Student: Which surface of the target, shikimate kinase from Acidimicrobiales, does this nanobody cover?

The target sequence is: MSLDASVVLVGLSGTGKSTVAEWVASRAGLPARDLDSLVEDDAGASVARLFADRGEAGFRRLELEALRRVLAGPPAVIATGGGVVTTPGARDLLSGRTVLWLRARTDTLVERLAGDGVTRPLLWSTSAGSDASAGSDLAERLEAMVTERTPLYAEVATDVVDVDGLTVDQVGDRVLELVAADASAGGRR

The starting binder is: EVQLVESGGGLVQAGGSLRLSCAASGFKLSNDESYWYRQAPGKEREWVAAIILNGLLAYADSVKGRFTISRDNSKNTVYLQMNSLKPEDTAVYYCNVIVRPSPDVIKAYWGQGTQVTVSS

Tutor: It covers a strand around target Val160, the helix from Thr150 to Glu155, and nearby charged residues such as Arg103 and Arg174. The binder's CDR3 pairs with the strand, while CDR1 and framework aromatics lie against the helix. Numbering is sequential along each chain, rather than by an antibody scheme. All structures and binding changes here are computed predictions, not observations.

Student: The first trial is Asn54Asp, at a binder CDR2 position with no stable target contact. Would it disrupt binding?

Tutor: No, it enhances predicted binding and enters the working design. Aspartate adds a negative charge but finds no steady partner either, so the contacts don't explain the gain.

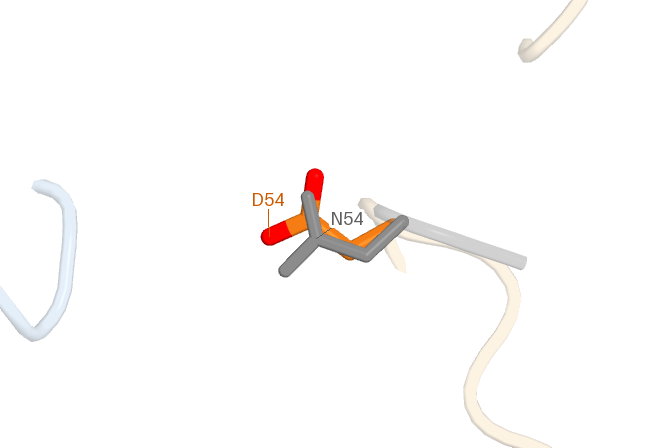
Asn54Asp has no target residue near enough to draw; close-ups show old side chains in gray, new in orange and target residues in blue. Only one of the repeated predictions is pictured each time, with dashes for its possible hydrogen bonds; the description keeps to bonds found in a majority of the models.

Student: In CDR3, Asn96 grazes target Ala154, and Ala108 has no lasting contact. Is binding impaired by Asn96Thr/Ala108Ser?

Tutor: Yes, it is predicted to be, so both are dropped. Thr96 loses that light touch, while Ser108 brushes target Ala157 and Thr158. Either replacement could be responsible.

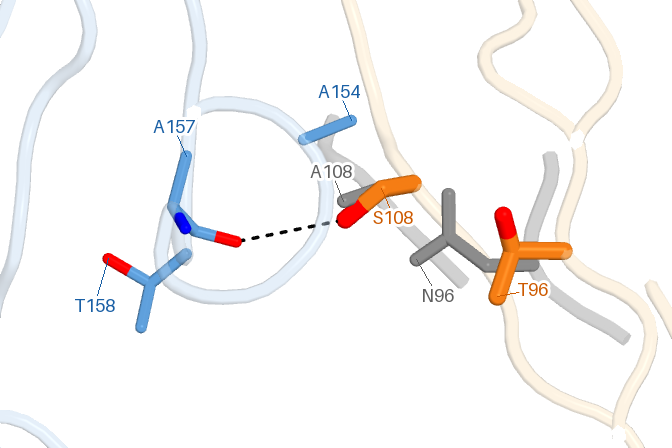
Asn96Thr/Ala108Ser with target Ala154, Ala157 and Thr158.

Student: Binder Asp104 rests against target Arg174 in a salt bridge. Is Asp104Phe affinity-enhancing, affinity-reducing or affinity-neutral?

Tutor: Strongly affinity-reducing, by prediction. No reliable bound arrangement emerges. Phenylalanine is bulky and cannot complement arginine's charge, so it probably removes an anchor.

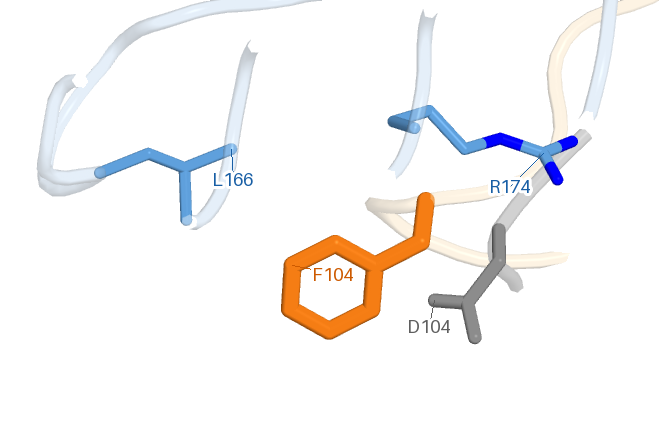
Asp104Phe with target Leu166 and Arg174.

Student: Tyr35 in CDR1 lies against target Thr150, Pro151 and Ala154. True or false: Tyr35Asn would boost affinity.

Tutor: False; predicted affinity falls sharply, and the binder's placement becomes uncertain. Small, polar asparagine presumably cannot cover this helix face as the ring does.

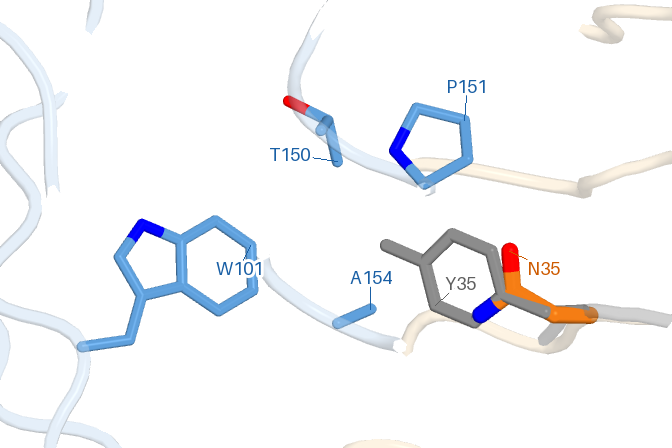
Tyr35Asn laid onto the earlier design's pose, with target Trp101, Thr150, Pro151 and Ala154.

Student: Binder Lys107 forms a salt bridge with target Asp159. Is Lys107Asn worth synthesizing for tighter binding?

Tutor: No, it is expected to bind far worse, with no dependable pose. A shorter, neutral side chain gives up the charge pairing, which likely helps hold CDR3 by the strand.

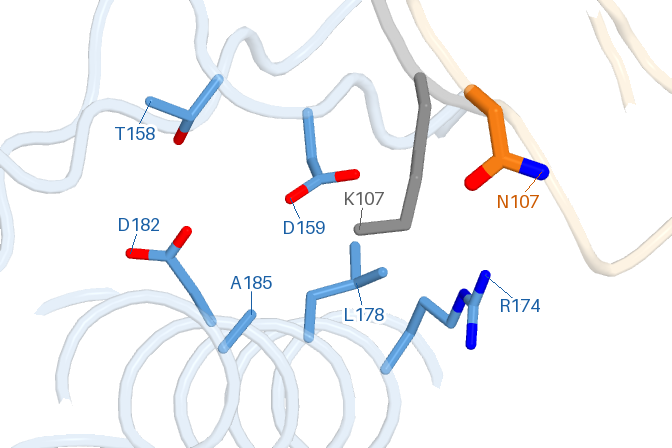
Lys107Asn with target residues including Asp159 and Asp182.

Student: Ser30 in CDR1 has no persistent contact with the target. How does Ser30Gly look for binding?

Tutor: Poor; modelled binding deteriorates. Glycine makes no steady contact either. It might loosen the loop, but the contacts offer no explanation.

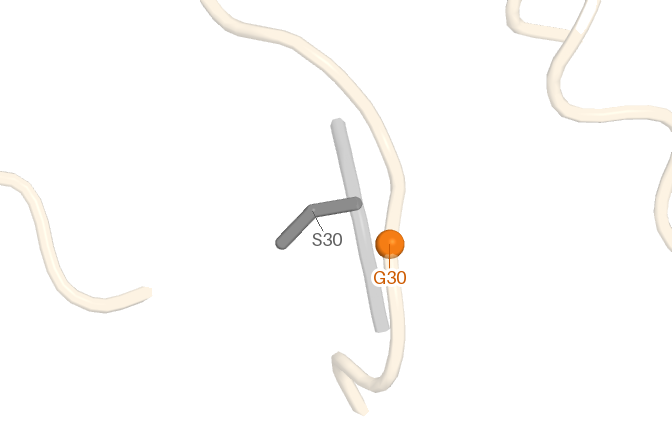
Ser30Gly, with no target residue close enough to draw.

Student: Ile52 in CDR2 leans on target Thr150. Would Ile52Val disrupt binding?

Tutor: Yes, predicted binding weakens. Valine, one carbon smaller, loses that contact, although binder Arg45 gains packing against target Glu155. The shorter reach may account for the loss. The working design still carries only Asn54Asp.

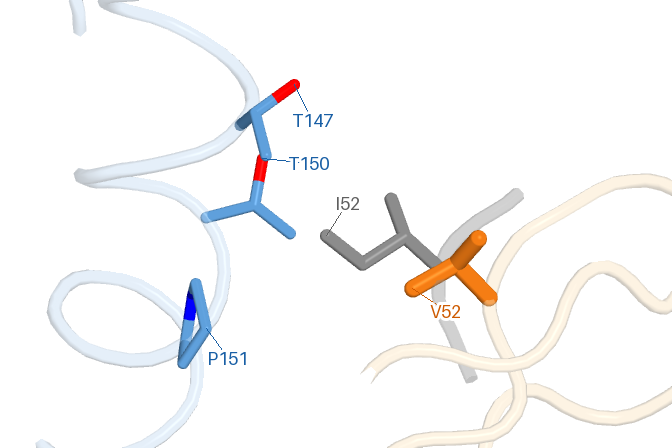
Ile52Val with target Thr147, Thr150 and Pro151.

Student: Leu56, also in CDR2, only skims target Thr147. Is binding impaired by Leu56Ser?

Tutor: Not at all; it's greatly enhanced in the prediction, and the replacement is kept. Ser56 has no steady contact. Elsewhere, binder Ala108 gains a backbone hydrogen bond with target Thr158, while binder Ile52 leaves target Thr150. Serine may suit a solvent-facing spot better and let the binder settle into longer strand pairing.

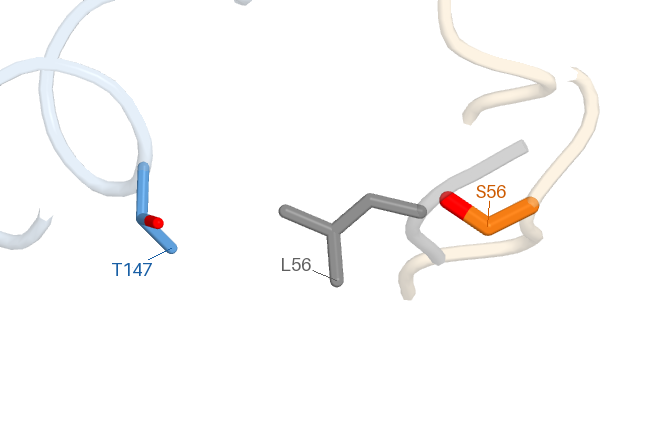
Leu56Ser with target Thr147.

Student: Binder Leu53 grazes target Arg103. Binder Ile106 sits against target Val160 and Asp162, with a backbone hydrogen bond to Val160. How would you categorise Leu53Pro/Ile106Leu?

Tutor: Affinity-enhancing, as computed; both join the working design. Pro53 still grazes Arg103, and Leu106 keeps the Val160 interactions but no longer lies against Asp162. Binder Asp104 gains a backbone hydrogen bond with target Asp162 and packing against Leu166, and binder Val105 meets target Arg174. Binder Lys107 loses a salt bridge to target Asp182. Extended strand pairing plausibly helps, though neither replacement can be credited alone.

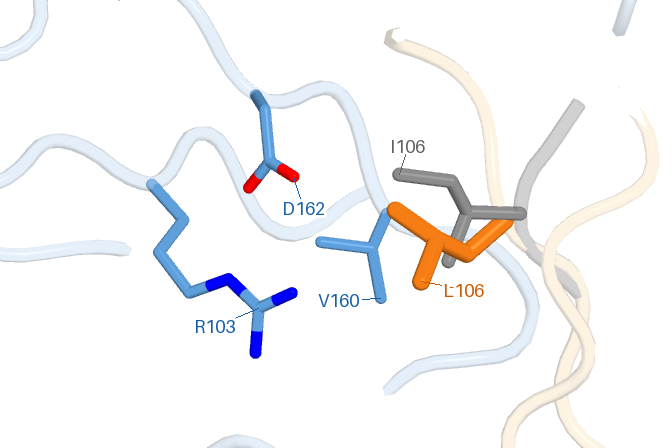
Ile106Leu with target Arg103, Val160 and Asp162.

Student: Binder Val105 now nestles against target Arg174 and Leu178. True or false: Val105Ala would boost affinity.

Tutor: False; computed affinity goes down. Alanine still touches both residues, and binder Lys107 regains target Asp182, but binder Ile98 loses target Ala154. The smaller side chain probably fills the space less well.

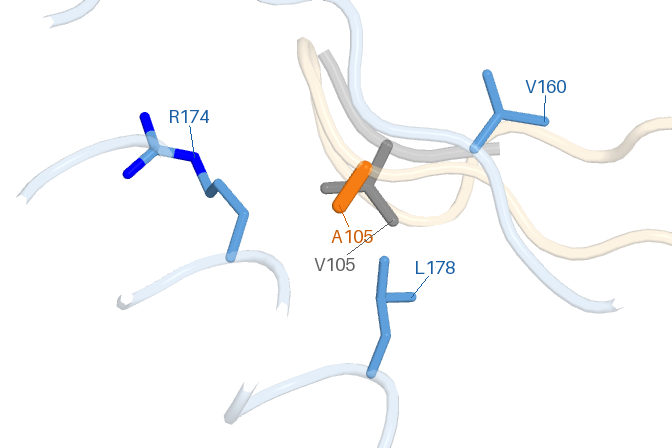
Val105Ala with target Val160, Arg174 and Leu178.

Student: Binder Ala108 pairs its backbone with target Thr158. Is Ala108Met worth making if I want tighter binding?

Tutor: No, it is predicted to bind much worse. Methionine contacts target Ala154, Ala157 and Asp159, but the backbone bond disappears. Binder Pro53 gains target Thr150, while binder Ile98 loses Ala154. The added bulk seems to pry the paired backbones apart.

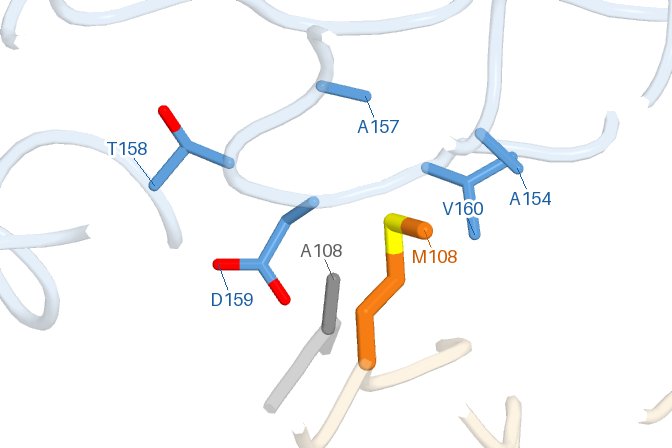
Ala108Met with target Ala154 and Ala157 through Val160.

Student: Back at binder Tyr35, which covers target Thr150, Pro151 and Ala154, how does Tyr35Phe look?

Tutor: Very poor; predicted binding deteriorates sharply. The ring keeps those partners, while binder Ile98 loses Ala154 and binder Lys107 regains target Asp182. Together with the asparagine trial, this suggests that ring and hydroxyl both matter, although the contacts show no hydrogen bond to explain the hydroxyl's role.

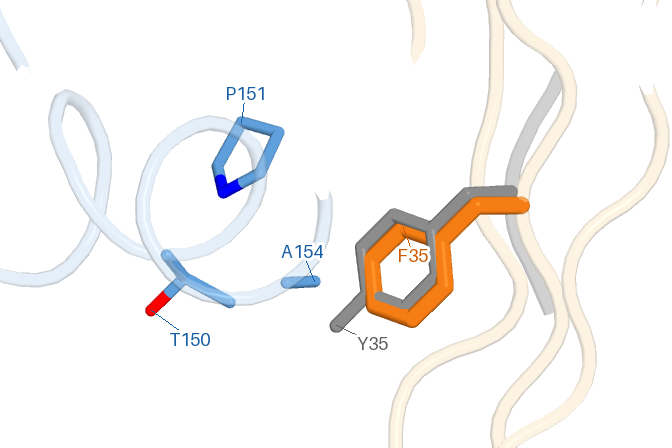
Tyr35Phe with target Thr150, Pro151 and Ala154.

Student: Ile98 in CDR3 touches both target Ala154 and Val160. Would Ile98Val disrupt binding?

Tutor: Yes, severely in the prediction, leaving no trustworthy pose. Valine may be too small to fill the space between helix and strand.

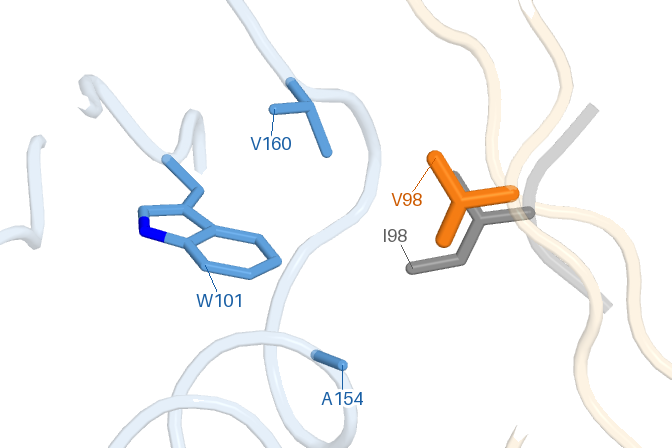
Ile98Val with target Trp101, Ala154 and Val160.

Student: Lys28 in CDR1 has no regular partner on the target. Is binding impaired by Lys28Ser?

Tutor: No, predicted binding is preserved. Serine has no partner either, consistent with a position outside the interface. The working design keeps lysine.

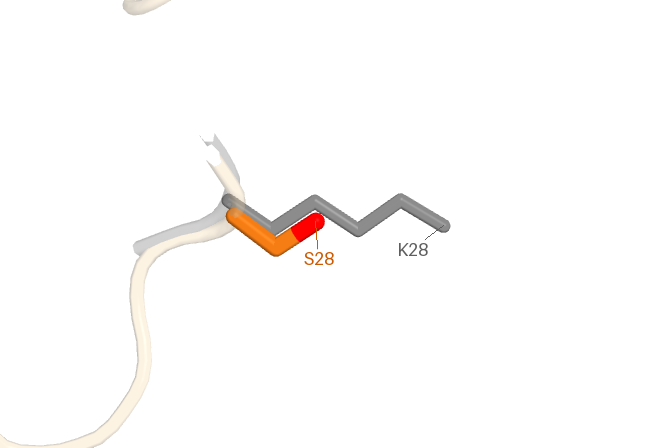
Lys28Ser, with no target residue within drawing range.

Student: How would you categorise Ile98Leu, again replacing the isoleucine that spans target Ala154 and Val160?

Tutor: Affinity-enhancing in the model, and it is carried forward. Leucine only brushes target Trp101 and Val160. However, binder Glu44 gains a hydrogen bond to the target's Gly89 backbone and a salt bridge with Arg91, and binder Lys107 regains target Asp182. Unlike valine, leucine preserves the volume, and its different branching may let the binder shift toward these polar partners.

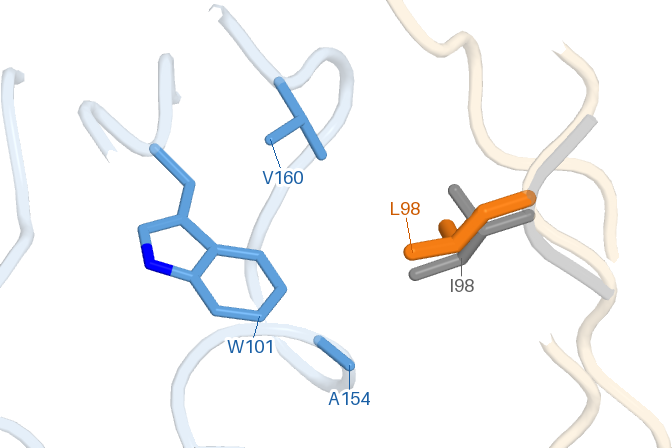
Ile98Leu with target Trp101, Ala154 and Val160.

Student: Glu33 in CDR1 makes a salt bridge with target Arg103. True or false: Glu33Gln would boost affinity.

Tutor: False; expected affinity drops steeply. Glutamine hydrogen-bonds to Arg103 and rests on target Trp101, and binder Leu98 settles against target Val160. But binder Tyr35 loses target Thr150, and binder Glu44 loses its bond to target Gly89. Since glutamine is nearly glutamate's shape, the missing charge is the likely cause.

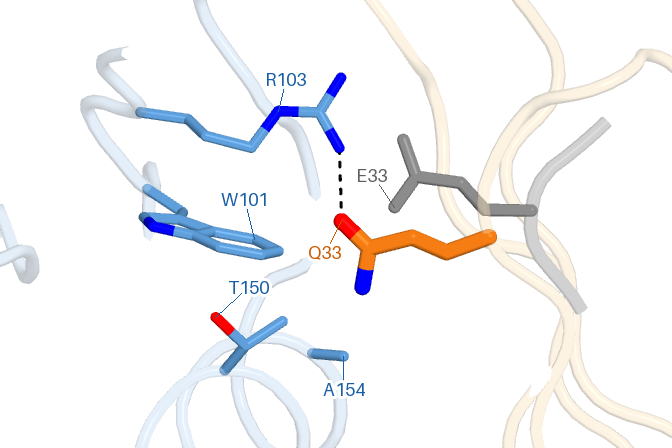
Glu33Gln with target Trp101, Arg103, Thr150 and Ala154.

Student: Binder Asn96 lightly touches target Ala154, and binder Val105 lies against target Arg174 and Leu178. Is Asn96Lys/Val105Ala worth synthesizing for tighter binding?

Tutor: Probably not; predicted binding is about unchanged, and neither is kept. Lys96 lies against target Ala154 and hydrogen-bonds to the backbone of Ala154, Glu155 and Ala157, while Ala105 retains only Leu178. Binder Arg45 gains a salt bridge with Glu155, and binder Tyr35 loses target Thr150. Lysine at the helix end might offset the cost Val105Ala shows earlier, but no trial tests it alone.

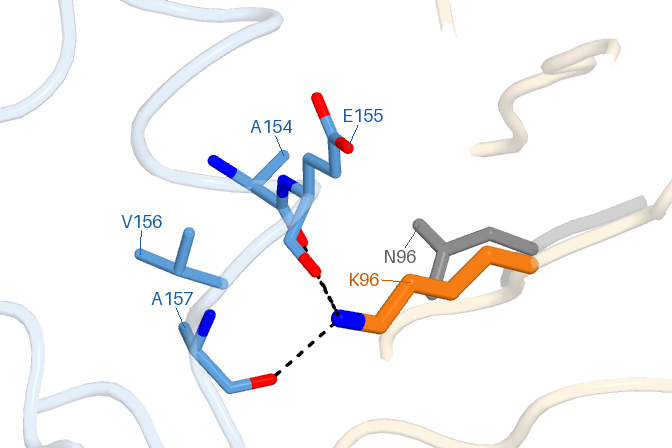
Asn96Lys with target Ala154, Glu155, Val156 and Ala157.

Student: Which design comes out best overall?

Tutor: The one carrying Leu53Pro/Asn54Asp/Leu56Ser/Ile98Leu/Ile106Leu. It is predicted to bind far better than the start, with a confidently modelled interface.

Its sequence is: EVQLVESGGGLVQAGGSLRLSCAASGFKLSNDESYWYRQAPGKEREWVAAIIPDGSLAYADSVKGRFTISRDNSKNTVYLQMNSLKPEDTAVYYCNVLVRPSPDVLKAYWGQGTQVTVSS

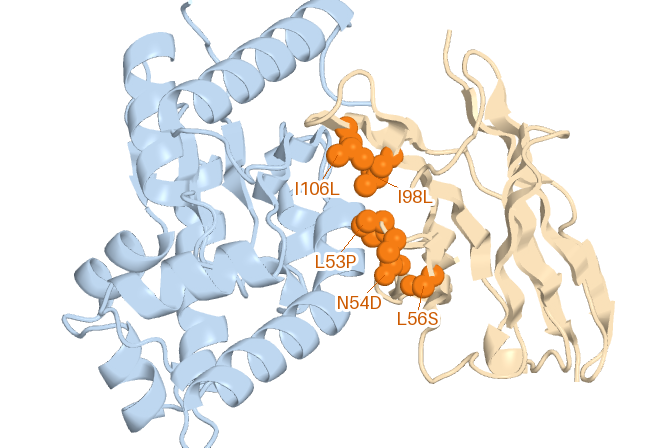
The final complex, with the target pale blue, the binder pale orange and side chains that differ from the start as orange spheres.

Student: So what does this target want from a binder?

Tutor: The predictions favor a CDR3 that pairs with the target's strand, with the backbones of binder Asp104, Leu106 and Ala108 bonding to target Asp162, Val160 and Thr158, respectively. They also favor matching charges: binder Glu33 against target Arg103, binder Asp104 against target Arg174, and binder Lys107 against target Asp159 and Asp182. Binder Glu44 and Arg100 add salt bridges that no trial probes directly.

Against the helix, they favor tyrosine at binder position 35, flanked by the untested framework aromatics Tyr37, Trp47 and Trp110. Elsewhere on the binder, they prefer a hydrophobic side chain as large as leucine at 98, valine over alanine at 105, and small, polar serine over leucine at 56.

They argue against neutralising binder positions 33, 104 or 107, shrinking 98, stripping Tyr35 of its ring or hydroxyl, and adding bulk at 108, where new side-chain contacts come at the expense of backbone pairing.